# Shaping a minibinder for a CENP-V/GFA domain

A histidine sits on a loop of the target, where side chains from two binder helices meet it. The target is a CENP-V/GFA domain-containing protein from leotiomyceta, possibly a single domain of it, and the binder is a helical miniprotein of 72 residues.

Target sequence: MPTNGRCLCGDVKVQITTPISTLSSLVCHCANCKRRSGGVASYAFMVPKEHASITGDNHVNHSDPNTSSGKPMQRSMCSRCGSPVRIIEGHAPDVWCLQYGLFADEVELPRPKLELFRSKACGWVAEVGEDVKETQ

Starting binder: SRERRQRLFDRLQELYRRRERREYRLSQEAFDALYILQYAFDMMGFDDEDEDEMERMVDELERMFDEEERRQ

Co-folded model of the target and the binder:
């Protein structure tokens, strides 16, 4: 069965058609991920676009050209409630990063597979990823 | 430094070109690692300490690509 998710107000709906347990996933502690997500870290599933769908008239996109590579990053959200929804990294347009929180109460959210910028994590946040990328 | 960041970026772009030239698909592990490094590079905000961590990750990814190519 597919896994369904939604923004806070419900106007943007998302679906993942493959088992969540098979997906790669990440947690990122960099400052920009904190600012964008509004949390002490940002959590996302990495989903091939053919295994996901997004509907809703309030799903809006911001194309951010301010990247180190120069390829714009696509950041989407619900325009009614502000919930972050999807990031598309310019070098991998066929992969959607879908925010973990969209699937709250739909599934037990899994431990993220990869953890980035652990050295930037808040000091009281324990290691959560299976494969932590930080200075050792 | 800006020079070090540019060199790291160039190495990542070469890995991306190696991926595109391959006759077989990368392992999921290698694909995820490449994606994650590009994502981190584009999010901005890292400093000199982050450059050391990024370089270790690039080193590891290059080793993964080399190993996968040897298996062919």
């Amino acid at each position: 069965m597919p896994t369904n998710g939604r923004c806070l107000c419900g106007d943007v709906k998302v679906q993942i058609t493959t088992p969540i347990s098979t997906l790669s996933s990440l947690v990122c502690h960099c400052a920009n991920c904190k600012r964008r997500s509004g949390g002490v870290a940002s959590y996302a599933f990495m989903v091939p676009k053919e295994h996901a769908s997004i509907t809703g008239d309030n799903h809006v996109n911001h194309s951010d050209p301010n990247t180190s590579s120069g390829k714009p990053m696509q950041r989407s959200m619900c325009s009614r409630c502000g919930s972050p929804v999807r990031i598309i990294e310019g070098h991998a347009p066929d992969v959607w990063c879908l925010q973990y929180g969209l699937f709250a109460d739909e599934v037990e959210l899994p431990r993220p597979k990869l953890e980035l910028f652990r050295s930037k994590a808040c000091g009281w946040v324990a290691e959560v990823g299976e494969d932590v990328k930080e200075t050792q | 430094s800006r020079e070090r960041r540019q060199r790291l970026f160039d190495r990542l772009q070469e890995l991306y070109r190696r991926r595109e030239r391959r006759e077989y698909r990368l392992s999921q592990e290698a694909f995820d690692a490449l994606y994650i490094l590009q994502y981190a590079f584009d999010m901005m905000g890292f400093d000199d300490e982050d450059e050391d961590e990024m370089e270790r990750m690039v080193d590891e990814l290059e080793r993964m690509f080399d190993e996968e190519e040897r298996r062919q």

All structures and outcomes here are computed, and none is confirmed by experiment. Each round makes one or two substitutions in the reference, the best design so far. Target residues, such as that histidine, target H91, are labelled as such; all others belong to the binder.

## Helix 2 across the target's strands

Round 1. I36 rests against target L26, M46, L114 and L116, a hydrophobic patch. What does the bulkier I36W do?

Result: Predicted binding is about the same, and the reference stays. The tryptophan reaches target S24 and S25 but leaves target L116, which may be an even trade.

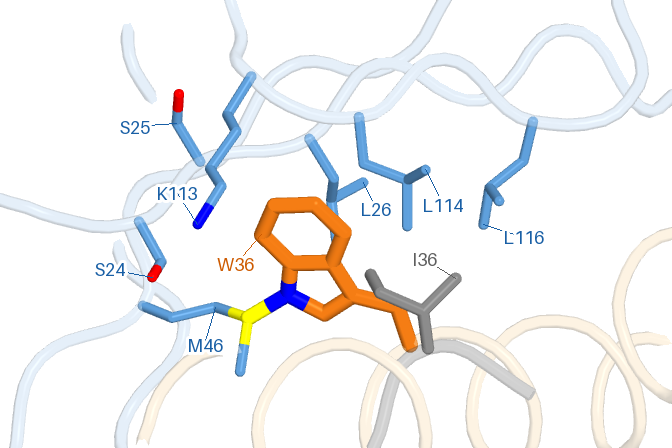
I36W near target L26, M46 and L114, with the old side chain gray, the new one orange and target residues blue. Here and below, any dashes link polar atoms that lie close in one sampled model; the text follows the consensus of the predictions, so the two can differ.

Round 2. I36 occupies that patch, while Q38 touches target H91. How do I36F and Q38P fare together?

Result: The calculation disfavors the pair. No reliable binding pose emerges, so contacts cannot explain the loss. Proline may disrupt helix 2, though its effect is not isolated.

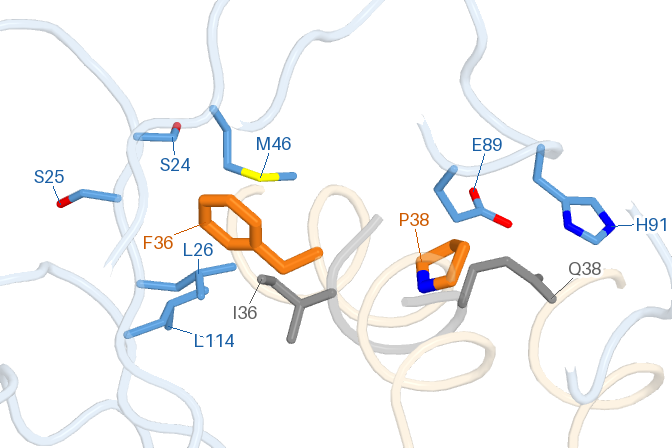
I36F and Q38P with target L26, M46 and H91.

Round 3. Y39 hydrogen-bonds to target R36. What follows from Y39H?

Result: The calculation shows little difference, so tyrosine stays. Histidine touches target C28 and bonds to target E89, while M43 loses target C33 and M73. These shifts may cancel.

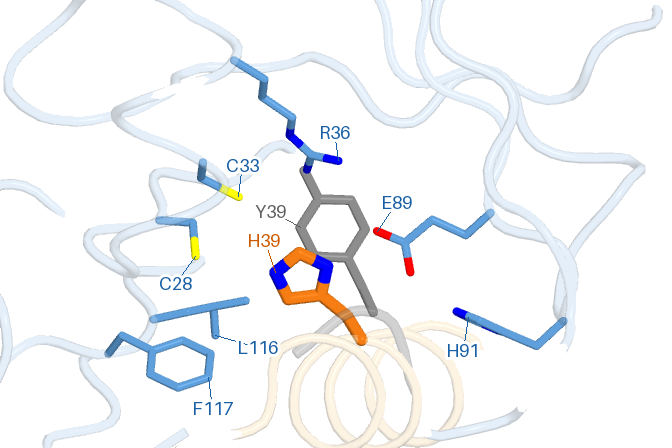
Y39H among target C28, R36 and E89.

Round 4. M43 lies against target C30, C33 and M73, with a backbone hydrogen bond to target N32. D48, on helix 3, has no steady partner. What comes of M43E with D48E?

Result: The pair is predicted to boost binding and enters the reference. E43 keeps methionine's contacts and adds a salt bridge to target R75, while E48 stays unengaged. The bridge is the likelier cause, but neither substitution is tested alone.

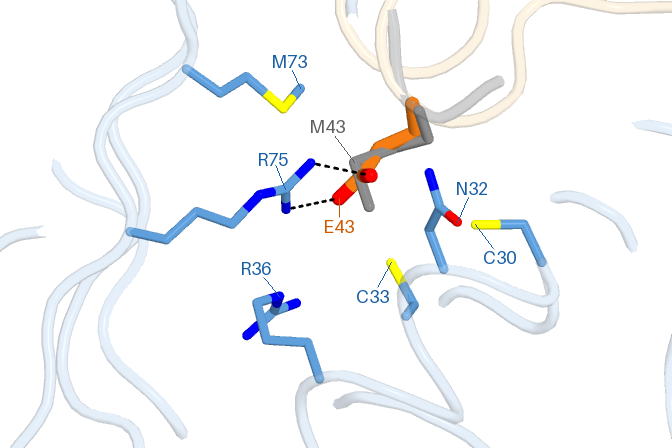
M43E beside target C33, M73 and R75.

Round 5. Y35 nestles among target M46, E89, A92, V95 and C97, and Y39 now meets target C33, I87 and E89. How does Y35T with Y39H compare?

Result: A large predicted loss rules the pair out. T35 retains only target M46, and H39 bonds to target E89. Since Y39H is neutral in an earlier background, losing the ring at 35 probably does most of the damage.

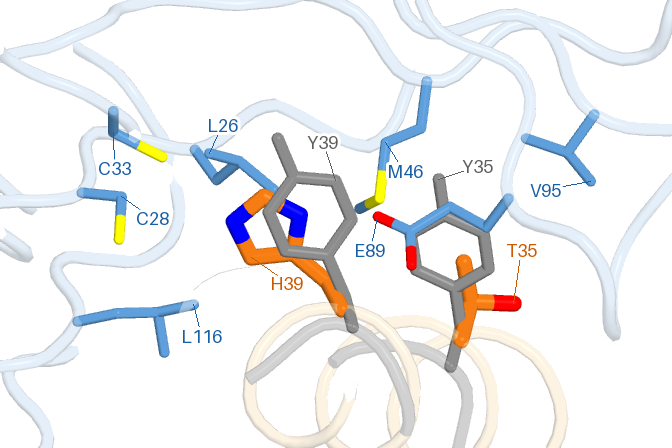
Y35T and Y39H near target M46, E89 and V95.

## Helix 3 and the target's loops

Round 6. D50, on helix 3, forms a salt bridge with target K120. What happens when D50L removes its charge?

Result: The calculation favors leucine, which is carried forward. It lies against target F117 and K120, while Y39 gains target L26 and C97. Covering an aromatic ring and lysine's hydrocarbon stem seems worth more here than the charge pair.

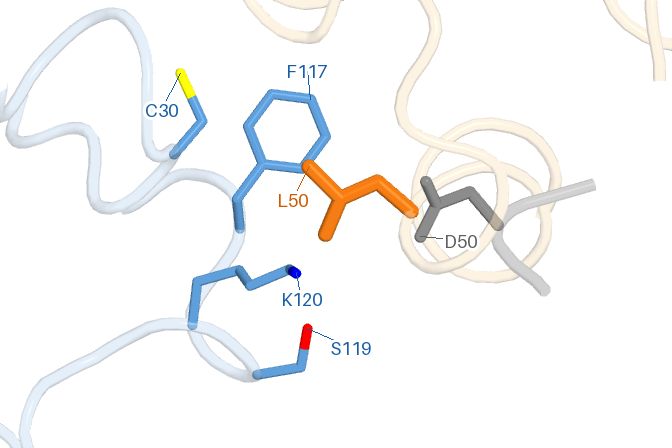
D50L next to target F117 and K120.

Round 7. F41 and D42 both hydrogen-bond to the target loop carrying S68 and S69, and D42 also touches target T67, M73 and E89. What is the effect of F41S with D42T?

Result: The pair is predicted to diminish binding sharply and is dropped. T42 still bonds to the loop and adds a bond to target E89, but S41 only grazes the serines. The missing phenyl ring is a plausible cause, though threonine may contribute.

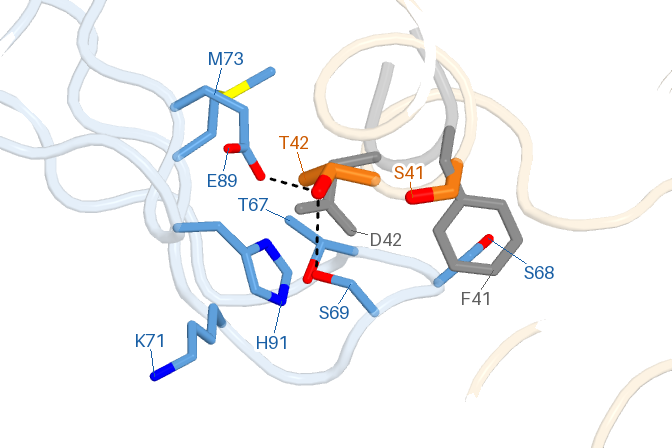
F41S and D42T by target S68, S69 and E89.

Round 8. Y35 sits in its pocket around target V95, and Q38 touches target E89 and bonds to target H91. Do Y35F and Q38A alter the prediction?

Result: Hardly at all, and the reference stands. F35 keeps the same neighbors, and A38 retains contact without the hydrogen bond. Neither the hydroxyl nor the amide appears essential in this background.

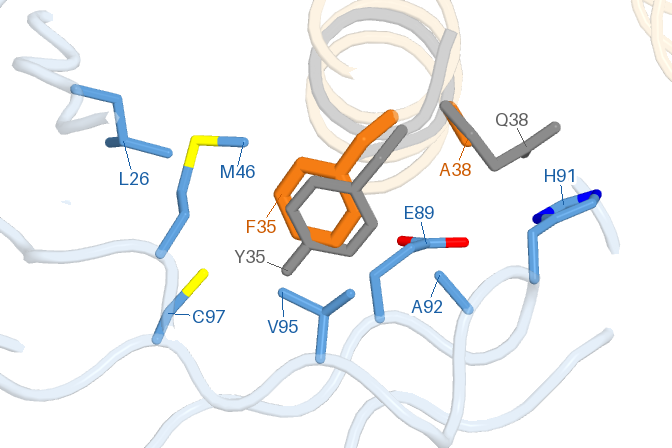
Y35F and Q38A with target E89, H91 and V95.

Round 9. A33, on helix 2, has no steady contact, while Q38 meets target E89 and H91. What do A33K and Q38M bring?

Result: They bring a predicted gain, and both join the reference. K33 reaches target L114, M38 leans on target H91, and Y35 now bonds to target D94. Long, flexible side chains may improve the fit, but the credit cannot be divided.

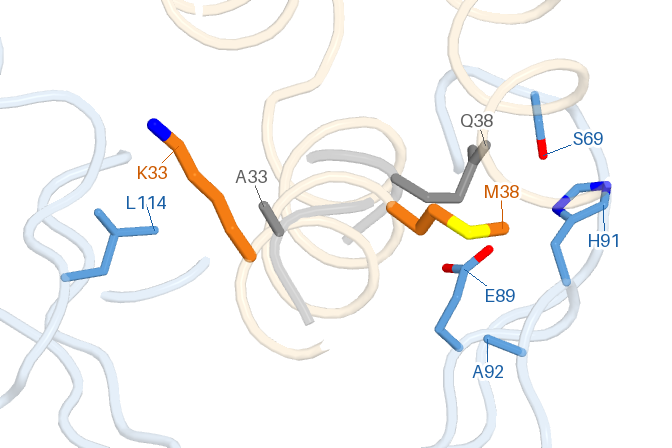
A33K and Q38M with target L114, E89 and H91.

Round 10. Y39 now contacts target L26, M73, I87 and C97, and M44, at the end of helix 2, touches target F117. How does Y39F with M44A fare?

Result: The pair is disfavored by the calculation and set aside. F39 keeps those neighbors and adds target M46 and E89, while A44 touches target C30 and F117. However, F41 and G45 lose contacts with the target's serine loop, which may explain the decline.

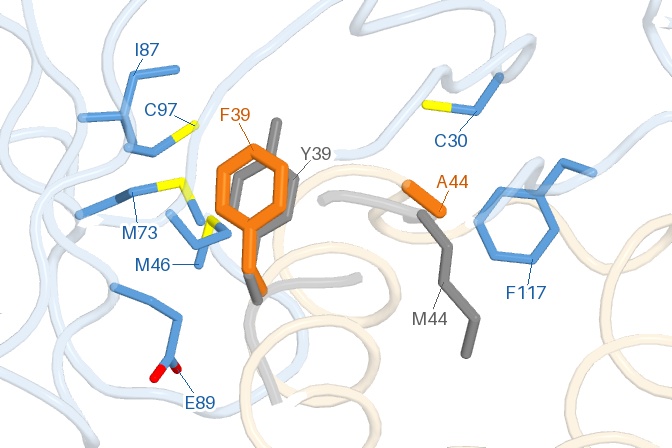
Y39F and M44A near target C30, I87 and F117.

## Helix 1 and the flanks of helix 2

Round 11. Q6, on helix 1, has no lasting contact with the target. Does Q6R matter?

Result: Predicted binding holds level, and glutamine remains. Arginine finds no partner either, presumably because it lies too far away.

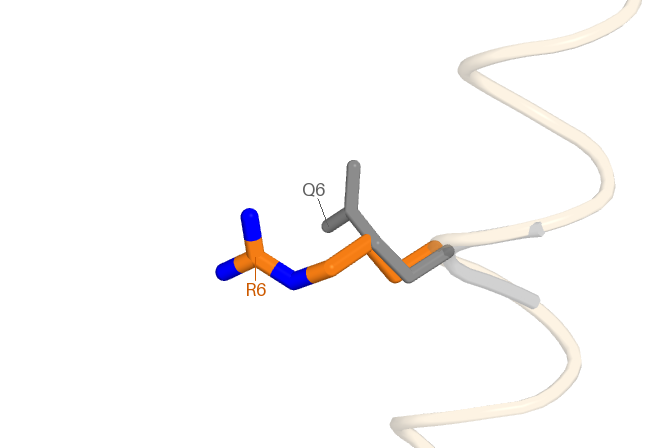
Q6R, with no target residue close enough to show.

Round 12. M44 rests on target F117. What does M44A do by itself?

Result: Alanine is predicted to diminish binding and is not kept. It touches target C30 and F117, while F41 again shifts from the serine loop toward target F117. Methionine's bulk may keep F41 in place, and its removal could account for round 10 without Y39F.

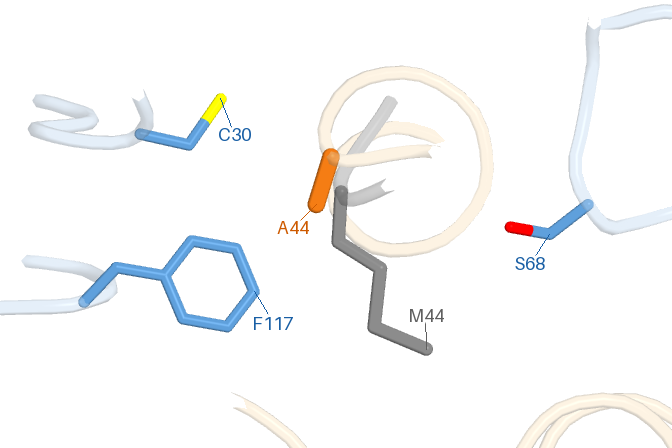
M44A with target C30, S68 and F117.

Round 13. Q6 is unengaged, and L37 only brushes target L116. What about Q6R with L37Y?

Result: The prediction scarcely moves, so neither is adopted. Y37 merely skims target L114, L116 and K133, suggesting a peripheral position where a ring adds little.

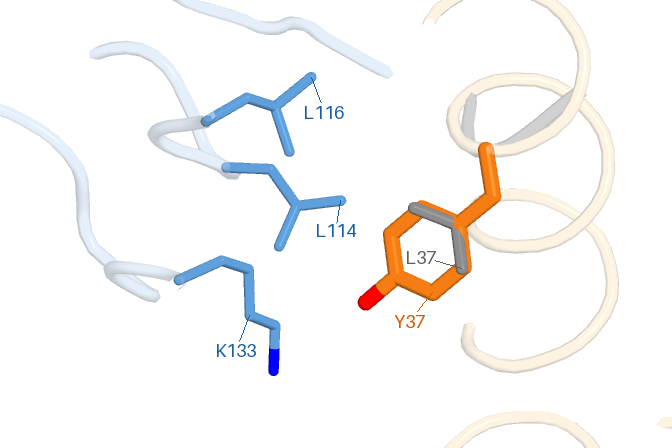
L37Y near target L114, L116 and K133.

Round 14. F9, on helix 1, touches target S69 and H91, and D32, on helix 2, touches target S24. How do F9I and D32Y compare?

Result: The calculation strongly disfavors them, and the reference is unchanged. I9 trades target H91 for target S68, and Y32 extends to target M46 and V95. Y35 loses its bond to target D94, so either substitution may be unsettling nearby contacts.

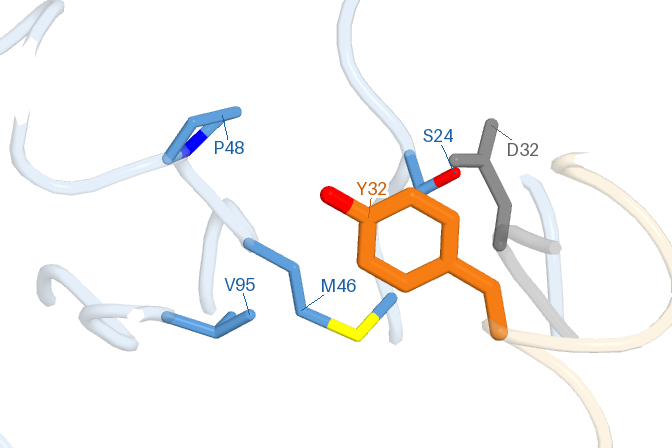
D32Y beside target S24, M46 and V95.

Round 15. R5, on helix 1, lightly contacts target S68, and D32 adjoins target S24. What follows from R5E with D32E?

Result: The predicted loss is large, and both are discarded. E5 has no steady contact. E32 gains a salt bridge to target K113, but Y35 loses target D94 and I36 loses target L26. The longer acid may displace helix 2, although the charge reversal at 5 could also matter.

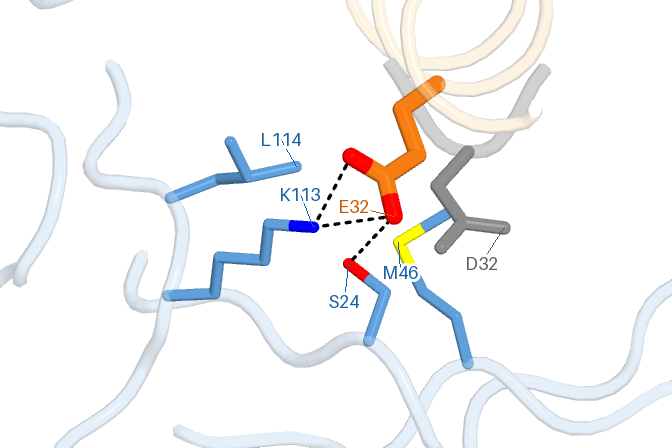
D32E near target S24, K113 and L114.

## The serine loop and its neighbors

Round 16. D42 hydrogen-bonds to target S68 and S69, close to the like-charged target E89. What does the longer acid in D42E do?

Result: Modelled binding is essentially unchanged, and aspartate stays. Glutamate preserves both the loop bonds and the nearby like charge, which probably explains the tie.

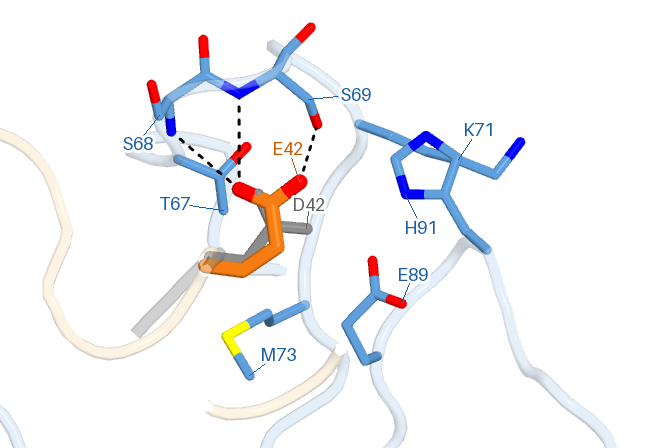
D42E with target S68, S69 and E89.

Round 17. I36 fits against target L26, L114 and L116, and F41 covers target S68 and S69. What happens with I36Y and F41Q?

Result: Predicted binding falls steeply, so neither is retained. The binder shifts, leaving Y36 with only target L116 and Q41 with only its backbone bond to target S68. Polar groups may suit these positions poorly, but their separate effects are unknown.

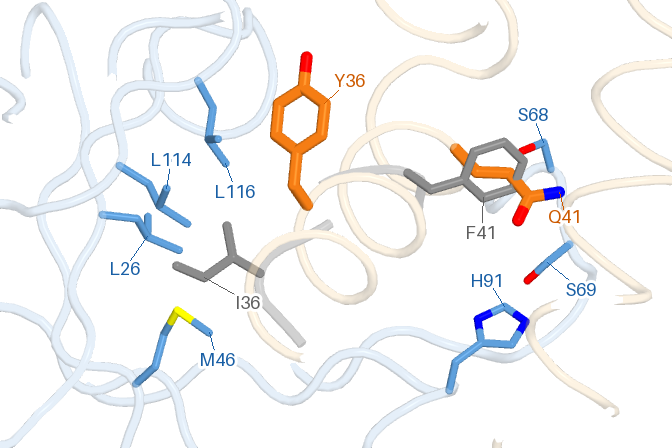
I36Y and F41Q with target L26, S68 and L116.

Round 18. D32 touches target S24, while E43 contacts target N32, C33 and M73 and pairs with target R75. How do D32H and E43Y fare?

Result: They give a large predicted loss and are left out. H32 bonds to target S24, and Y43 bonds to target R36, but the salt bridge is gone. This fits a preference for an acid at 43, although every pair that replaces D32 also fares badly.

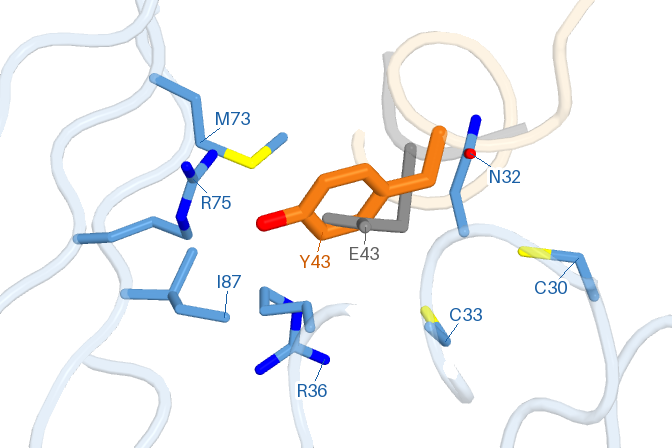
E43Y among target C33, R36 and R75.

## The whole interface

The best design is the reference from round 9. It carries A33K, Q38M, M43E, D48E and D50L, and is predicted to bind far better than the start.

Final binder: SRERRQRLFDRLQELYRRRERREYRLSQEAFDKLYILMYAFDEMGFDEELEDEMERMVDELERMFDEEERRQ

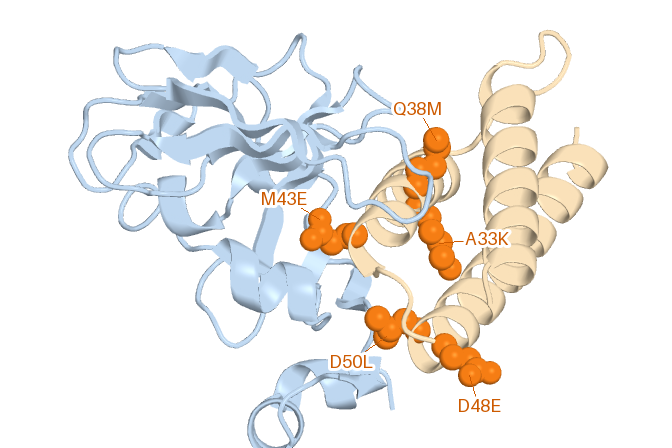
The final complex, with the target pale blue, the binder pale orange and side chains that differ from the start as orange spheres.

The predictions favor an interface carried by helix 2, with an aromatic ring at 35 near target V95 and a hydrophobic side chain at 36, isoleucine or tryptophan, against the target's leucines. Y39 lies over the target's strands, though histidine is tolerated in the starting design. At the serine loop, the favored arrangement is phenylalanine at 41 and either acid at 42, apparently supported by the bulk of M44.

Around this core, the calculation prefers leucine to aspartate at 50, beside target F117. Glutamate at 43 facing target R75, and the long side chains of K33 and M38, are also favored, though only on evidence from paired substitutions.

The predictions argue against shrinking M44 and, less directly, against small or polar replacements for the rings at 35 and 41, proline within helix 2, and larger residues at 32. Positions 6 and 37 appear indifferent to the substitutions tried.